# Tuning a minibinder against an Actinomadura Aha1-like protein

The target is an Actinomadura protein containing an Activator of Hsp90 ATPase homologue 1/2-like C-terminal domain. The sequence used here may be one domain of the full protein.

Target sequence: MSGARHRLTGRLTVALPSGEAFPLFTAQGERRWVPHWEPSFPAPVADDAEPGTVFQTPDRDHGQTTTWIVVDATPGRRIRYARVTPGVSAGTVSVVLEQAGDHSNVTVTYELTALSDDGAAHLRRFADGYPAFLTGWQDAISQALHAETLDNDGQGPTA

Starting 65-residue minibinder: PPSEQEEMAEETAALLEAGDYERAEEVAEAAFDKGYASIFALYFFNYFPKKGPFILDVIERYRRR

Structure prediction before any mutation:
Amino acid sequence: MSGARHRLTGRLTVALPSGEAFPLFTAQGERRWVPHWEPSFPAPVADDAEPGTVFQTPDRDHGQTTTWIVVDATPGRRIRYARVTPGVSAGTVSVVLEQAGDHSNVTVTYELTALSDDGAAHLRRFADGYPAFLTGWQDAISQALHAETLDNDGQGPTA
Amino acid sequence: PPSEQEEMAEETAALLEAGDYERAEEVAEAAFDKGYASIFALYFFNYFPKKGPFILDVIERYRRR
């Protein structure tokens, strides 16, 4: 079971044009909507979407660390990450945005290879939960954008 | 400040760490009654990949009710 690969792709919508939505998918931009997102940058970063940028996030099970590297980016259009969680899995995460008027259609692809039997079991279950995972992305982004709208419009009621 | 859905996700994770699976399922189901299942999926698959299978199983059982 070690070495099992999964390619998981799904779509969500974001209520922003693609140029405005793109920053939501950078390491720093994910602070706006991913619960408890705390990327750690070993070196100072001026542009967190620049290819070669490295950051780390905790895997809170057993104190592991996932290392992320931006491998490609076209601002407003797409960003792709390599990631590794030692002894669990490694691969890529790609986010592609297509503008649809005042909204964006966003395609998210995880392509991961298991590095252990335990990792392979977890990837199978992640694959089963992938639609729910991406619905979680969409809902978290929507909630963050609505909260920001209310803060900006603090002069009167908004729905 | 953490939202209710984040607080409930944190509580569920803490109960799973303590091995209290019955109580963890009760908290998760209460969160799902409030519409928080998708946020739970995001939270657990991002940070607690070993606990993702438990959460997915609870979500699927909940959906069949």

On one side of the target's site, a helical stretch from His122 to Gln143 mixes aromatic residues (Phe126, Phe133, Trp137), small ones (Gly129, Ala132, Gly136) and charged ones (Arg125, Asp128, Asp139). On the other lie two loops, Trp33 to His36 and Asp59 to Asp61.

None of these binders has been made or tested, so structures and binding effects alike are predictions. Each variant changes the best binder so far, called the incumbent, and is compared with it.

## Leucine 42 to glutamate

Does the binder hold the target better or worse with leucine 42 changed to glutamate?

Result: Worse; predicted binding drops.

Leu42, on the binder's third helix, rests against the target's Pro35, Phe133, Gly136 and Trp137. With glutamate, no reliable bound structure emerges. Burying a charge in such a nonpolar patch is probably too costly.

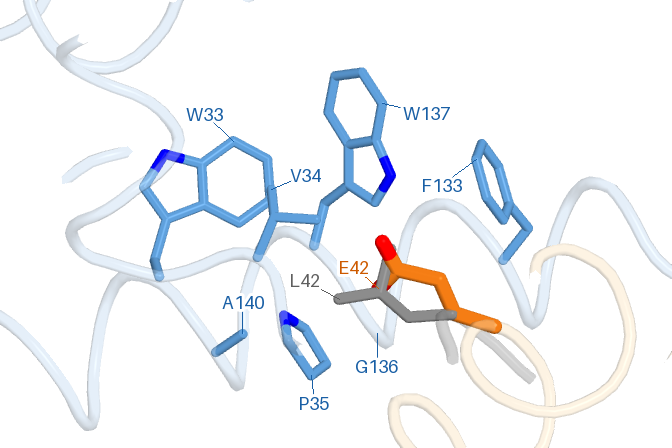
Leucine 42 to glutamate, with the old side chain gray, the new one orange, and target residues including Pro35, Phe133 and Trp137 blue. Each close-up shows one of several predicted models, with close polar atoms joined by dashes; the discussion ignores those that don't recur across predictions.

## Phenylalanine 45 to histidine, phenylalanine 48 to leucine, lysine 51 to isoleucine

Would these three changes make the binder better?

Result: Probably not; it looks worse.

In the incumbent, Phe45 lies against the target's Arg125, Phe126, Gly129 and Phe133. Binder Phe48 meets target Arg60 and Asp61, and binder Lys51 forms a salt bridge with that aspartate. The variant cannot be placed with confidence. It gives up aromatic surface and a positive charge together, so the blame cannot be divided.

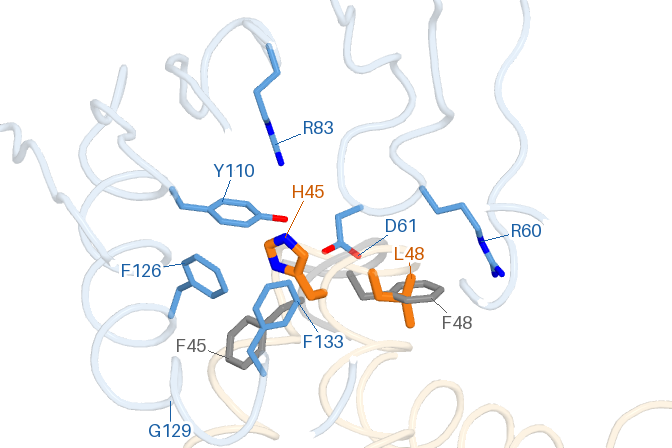
Phenylalanine 45 to histidine and phenylalanine 48 to leucine, near target Arg60, Asp61, Phe126 and Phe133.

## Isoleucine 39 to valine, leucine 42 to alanine, proline 49 to serine

How does this variant bind compared with the incumbent?

Result: It is predicted to bind more weakly.

Binder Ile39 touches target Ala140, binder Leu42 fills the patch around target Phe133, and binder Pro49 meets target Asp61. All three side chains shrink, and the binding arrangement becomes uncertain. Lost nonpolar contact is a plausible cause, though no single change is isolated.

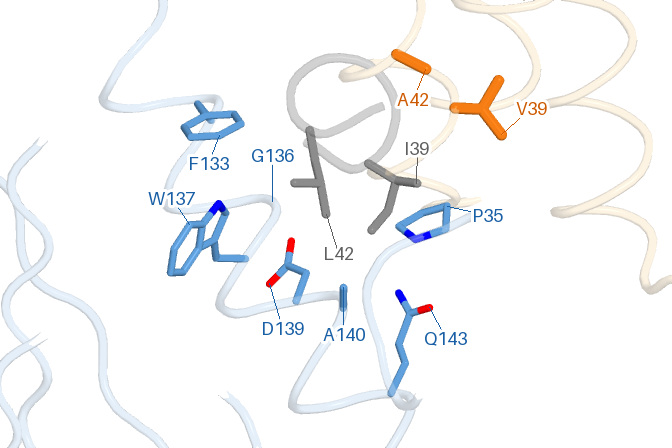
Leucine 42 to alanine and isoleucine 39 to valine, overlaid on the earlier design's pose beside target Phe133, Trp137 and Ala140.

## Glutamine 5 to glutamate, serine 38 to proline, isoleucine 39 to tyrosine

Which way do these changes shift affinity?

Result: Downward; affinity is expected to drop.

The binder's Gln5 and Ser38 hydrogen-bond to the target's Gln143 and Asp139, respectively, while binder Ile39 sits on target Ala140. The variant has no convincing docked structure. Proline lacks serine's hydroxyl, tyrosine adds bulk and glutamate adds charge, and any of these could contribute.

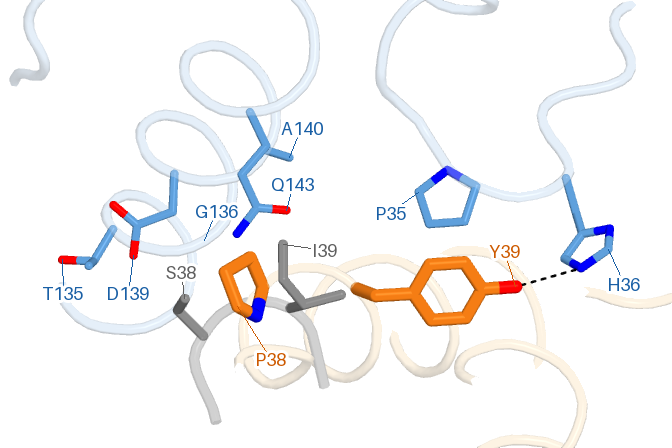
Isoleucine 39 to tyrosine and serine 38 to proline, near target Thr135, Asp139, Ala140 and Gln143.

## Phenylalanine 45 to histidine

Is binding better or worse with phenylalanine 45 changed to histidine alone?

Result: Neither; predicted binding is about the same, and the starting design remains the incumbent.

Histidine keeps contact with the target's Phe126 and Phe133, and trades Arg125 and Gly129 for Tyr110. Elsewhere, some packing shifts, and the binder's Gln5 and Glu10 lose their hydrogen bonds to the target. A smaller flat ring seems adequate here, which suggests that the earlier triple variant containing it suffers from the changes at 48 or 51, or from the combination.

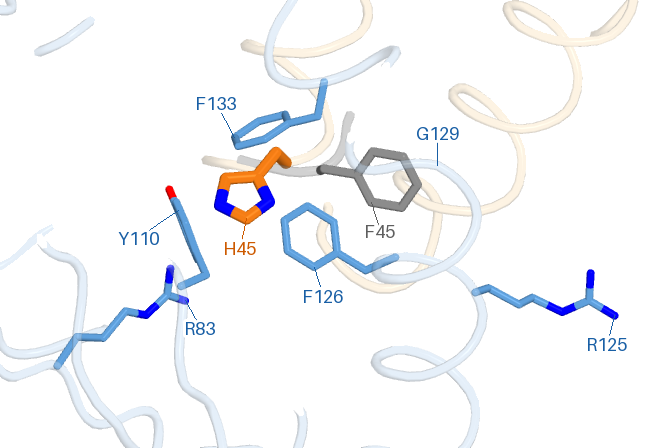
Phenylalanine 45 to histidine, among target Tyr110, Phe126 and Phe133.

## Lysine 34 to arginine, tyrosine 47 to asparagine, phenylalanine 48 to tyrosine

Would this trio improve the binder?

Result: Probably, yes, and by a large margin. All three changes pass into the new incumbent.

Binder Tyr47 leans on target Pro35 and His36 and hydrogen-bonds to the backbone from Pro35 to Trp37. The smaller asparagine keeps the Pro35 bond and a backbone-to-backbone bond with target Arg60. Binder Tyr48 covers target Arg60 and Asp61 as phenylalanine does, and position 34 makes no lasting contact either way.

Elsewhere, binder Tyr43 gains contact with target Pro35, and binder Asp57 forms a salt bridge with target Arg125. The binder may be seating better, but this variant alone cannot show which change is responsible.

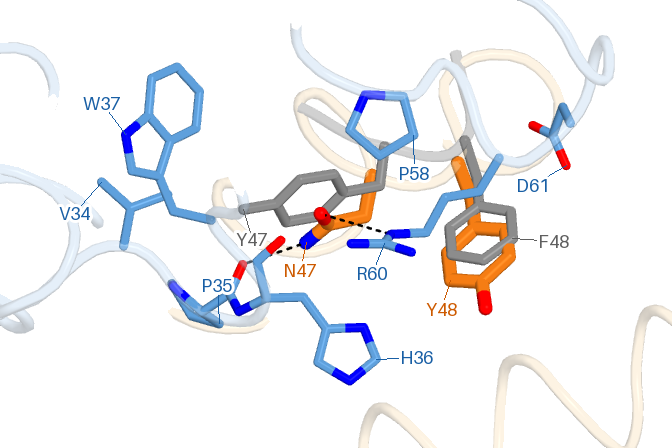
Tyrosine 47 to asparagine and phenylalanine 48 to tyrosine, beside target Pro35, His36, Arg60 and Asp61.

## Isoleucine 39 to lysine

How does binding compare once isoleucine 39 becomes lysine?

Result: Modelled binding is far weaker.

Binder Ile39 nestles against the target's Asp139 and Ala140. Lysine could in principle pair with the aspartate, yet no dependable complex appears. This spot seems to favor compact nonpolar contact over a long, charged chain.

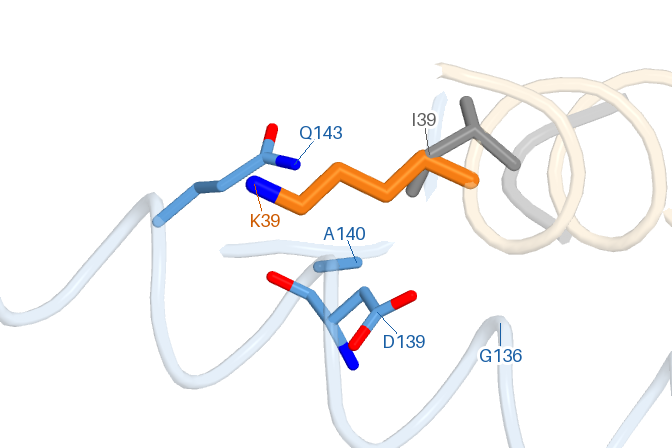
Isoleucine 39 to lysine, overlaid on the earlier design's pose near target Asp139 and Ala140.

## Asparagine 46 to tryptophan

In which direction does changing asparagine 46 to tryptophan move affinity?

Result: Downward; computed affinity falls.

Binder Asn46 touches target Phe133. Tryptophan keeps that contact and also reaches the target's Val34, Trp37 and Trp68. Meanwhile, binder Glu10 swaps its hydrogen bond to target His36 for a salt bridge with Arg60, and binder Leu56 leaves target Asp128. The large ring may gain its contacts by disturbing the wider fit.

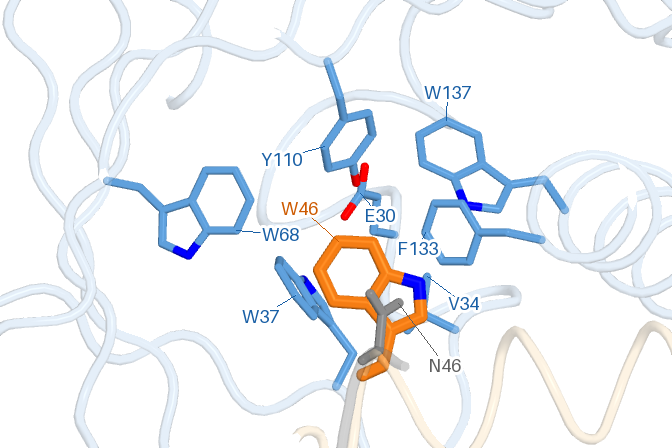
Asparagine 46 to tryptophan, among target Val34, Trp37, Trp68 and Phe133.

## Asparagine 47 to tyrosine

Does changing asparagine 47 back to tyrosine give better or worse binding?

Result: Much worse; predicted binding drops sharply.

Tyrosine regains its hydrogen bonds to the backbone of target His36 and Trp37. However, binder Tyr43 loses target Pro35, and binder Asn46 loses target Phe133. This reversal isolates position 47 and points to asparagine as an important part of the earlier gain, perhaps because its small size lets neighboring residues settle onto the target.

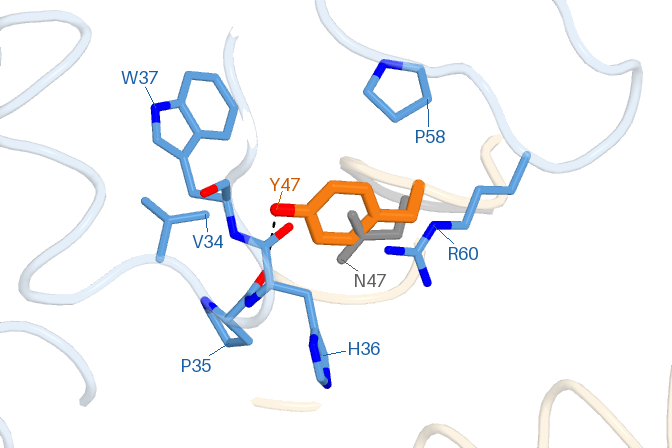
Asparagine 47 to tyrosine, beside target Pro35, His36, Trp37 and Arg60.

## Glutamine 5 to glutamate, serine 38 to arginine, lysine 50 to glycine

Would the binder benefit from these three changes?

Result: Probably not; it looks far worse.

The incumbent's Gln5 and Ser38 hydrogen-bond to the target's helix. Its Lys50 lies along target Asp61 and His62, bonding to Asp61 through its backbone. The variant's placement is unresolved. Arginine might crowd serine's spot by target Thr135, and glycine might loosen the binder's fourth helix, but the effects cannot be separated.

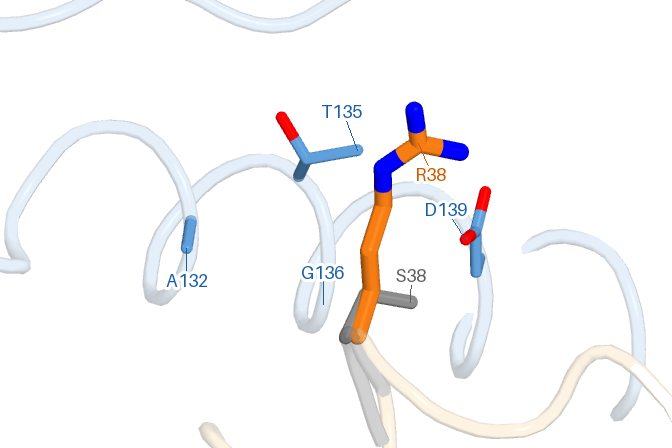
Serine 38 to arginine, near target Ala132, Thr135, Gly136 and Asp139.

## Proline 49 to histidine

How well does the design bind with proline 49 changed to histidine?

Result: It is expected to bind far more weakly than the incumbent.

Binder Pro49 touches the target's Asp59 and Asp61. Histidine forms hydrogen bonds with both and reaches the target's His62, Val88 and His122. Yet binder Asn46 loses target Phe133, and binder Leu56 loses target Asp128. Proline's compact, rigid ring at the start of the fourth helix may be worth more than the added contacts.

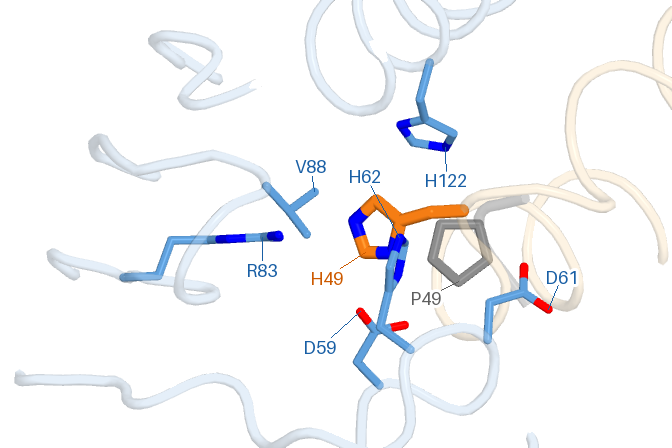
Proline 49 to histidine, among target Asp59, Asp61, His62, Val88 and His122.

## Tyrosine 48 to aspartate, proline 53 to asparagine, arginine 63 to phenylalanine

Where does affinity go with this combination?

Result: Steeply downward, according to the prediction.

Binder Tyr48 covers target Arg60 and Asp61, binder Pro53 meets target Arg125, and binder Arg63 has no stable partner on the target. The variant yields no trustworthy bound arrangement. Replacing a ring with a negative charge beside target Asp61 is a reasonable suspect, though it is not tried alone.

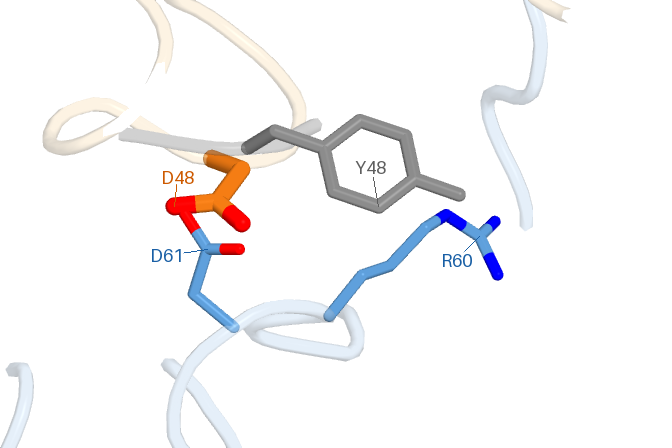
Tyrosine 48 to aspartate, overlaid on the earlier design's pose beside target Arg60 and Asp61.

## Glutamate 10 to leucine

Is the target bound better or worse when glutamate 10 becomes leucine?

Result: Much better; predicted binding improves greatly, and this variant becomes the incumbent.

Glu10, on the binder's first helix, hydrogen-bonds to target His36, whereas leucine only grazes that residue. The contacts do not explain the gain. Leucine may stabilize the helix, or avoid the cost of pulling a charged group partly out of water.

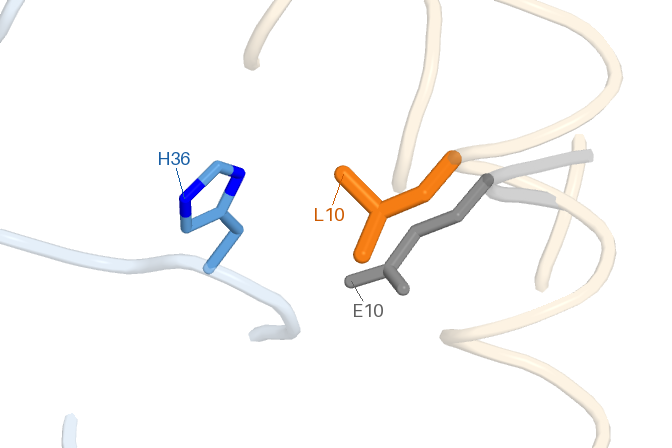
Glutamate 10 to leucine, beside target His36.

## Phenylalanine 45 to asparagine, leucine 56 to tyrosine, glutamate 60 to phenylalanine

Would these changes give a better binder?

Result: Probably not; it looks much worse.

Binder Phe45 meets the target's Arg125, Phe126 and Phe133. Binder Leu56 rests on target Asp128 and Gly129, and binder Glu60 just brushes target Arg125. The variant has no clear position on the target. Removing a ring from the aromatic patch could hurt, as could adding bulky rings nearby.

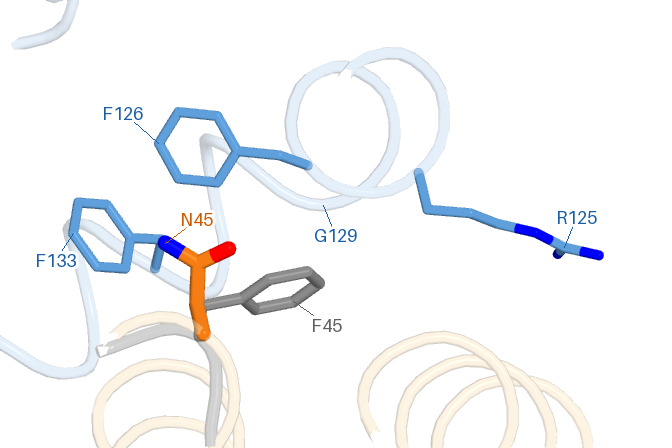
Phenylalanine 45 to asparagine, near target Arg125, Phe126, Gly129 and Phe133.

## Glutamate 6 to serine, leucine 42 to isoleucine, phenylalanine 45 to tyrosine

How does this variant's binding compare with the incumbent's?

Result: It is computed to be far weaker.

Binder Glu6 only skims target Pro35 and His36, while the binder's Leu42 and Phe45 sit centrally, both against target Phe133. The substitutions look mild, but the predicted complex is unreliable. The central patch may have little room for isoleucine's different branching or tyrosine's hydroxyl, although a role for serine cannot be excluded.

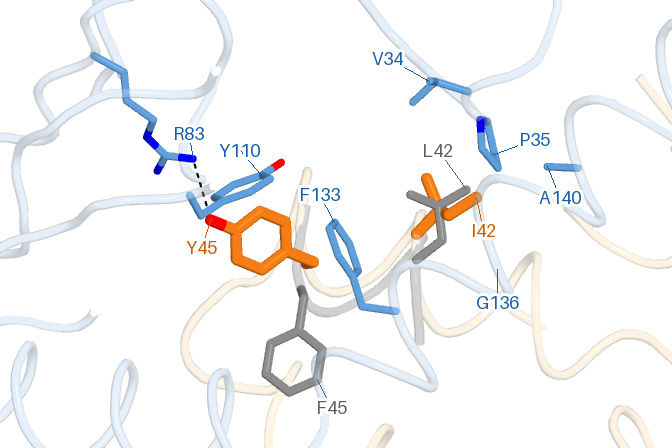
Leucine 42 to isoleucine and phenylalanine 45 to tyrosine, near target Pro35, Tyr110, Phe133 and Gly136.

## Leucine 56 to aspartate

Which way does changing leucine 56 to aspartate push affinity?

Result: Downward; predicted affinity drops a long way.

Binder Leu56 covers the target's Asp128 and Gly129. With aspartate, the binder cannot be docked with any certainty. The change probably both removes nonpolar contact and sets two negative charges side by side.

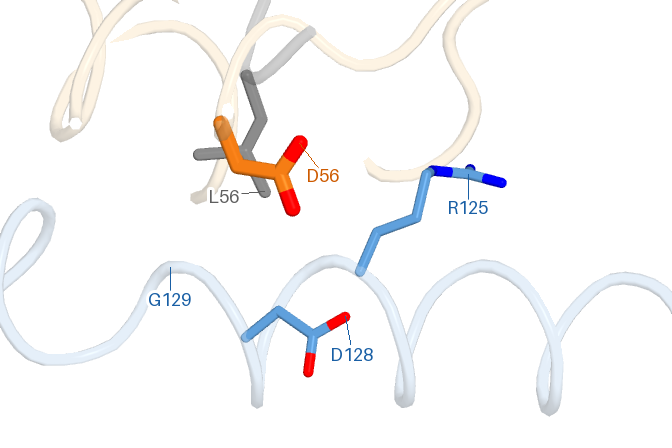
Leucine 56 to aspartate, beside target Arg125, Asp128 and Gly129.

## Aspartate 57 to asparagine

Does the design bind better or worse with aspartate 57 changed to asparagine?

Result: Far worse; modelled binding falls markedly.

The salt bridge from binder Asp57 to target Arg125 becomes an ordinary hydrogen bond. Because aspartate and asparagine have nearly the same shape, the negative charge is probably what matters.

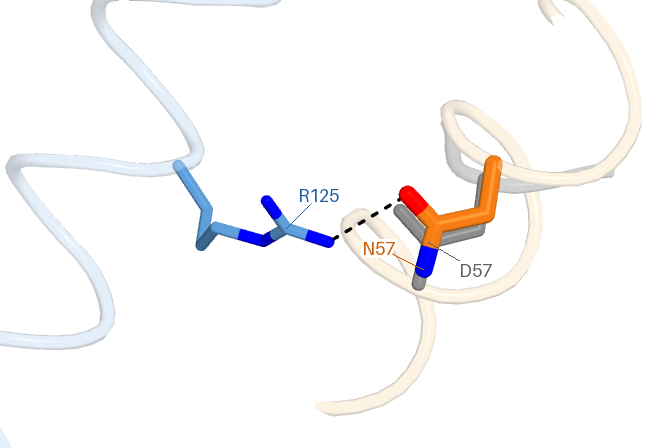
Aspartate 57 to asparagine, beside target Arg125.

## Glutamate 17 to isoleucine

Would changing glutamate 17 to isoleucine help?

Result: Probably not; it looks worse.

Binder Glu17 sits near the similarly charged target Asp61. Isoleucine removes that apparent repulsion and makes no persistent target contact, so the contacts do not account for the decline.

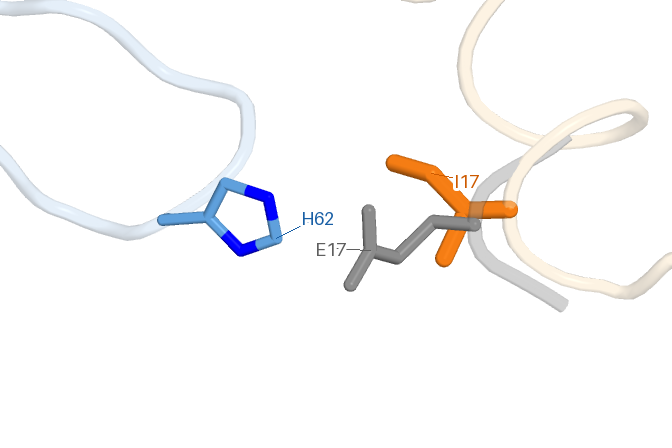
Glutamate 17 to isoleucine, with target His62.

## The best design

The overall best carries glutamate 10 to leucine, lysine 34 to arginine, tyrosine 47 to asparagine and phenylalanine 48 to tyrosine. It is predicted to bind far better than the start, with a confidently modelled interface.

Final sequence: PPSEQEEMALETAALLEAGDYERAEEVAEAAFDRGYASIFALYFFNNYPKKGPFILDVIERYRRR

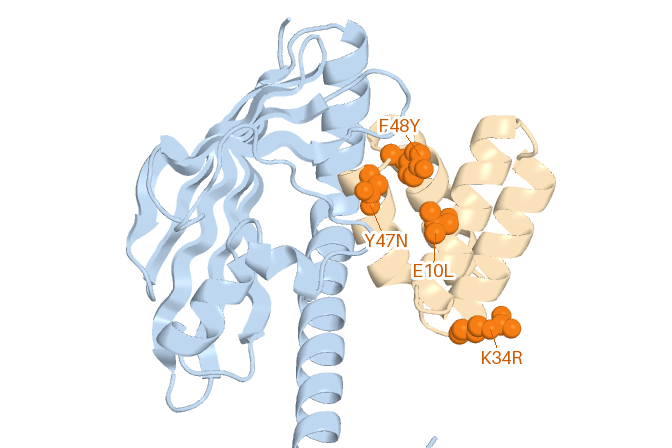
The final complex, with the target pale blue, the binder pale orange and side chains that differ from the start as orange spheres.

## What this target wants from a binder

The predictions favor a closely fitted nonpolar center on the binder's third helix: isoleucine at 39, leucine at 42 and a flat ring at 45, where phenylalanine and histidine fare about equally. On the fourth helix, they favor proline at 49, leucine at 56 over target Gly129, and a negative charge at 57 facing target Arg125.

Along the target's loops, they prefer asparagine to tyrosine at binder position 47, and leucine to glutamate at 10. The best design also keeps an aromatic ring at 48 and lysines at 50 and 51 around target Asp61, although those positions are only changed in groups.

The predictions argue against glutamate at 42, lysine at 39, aspartate at 56 and isoleucine at 17. They also discourage adding bulk at 46, 47 or 49, where the larger side chains tried gain local contacts while other binder residues lose theirs.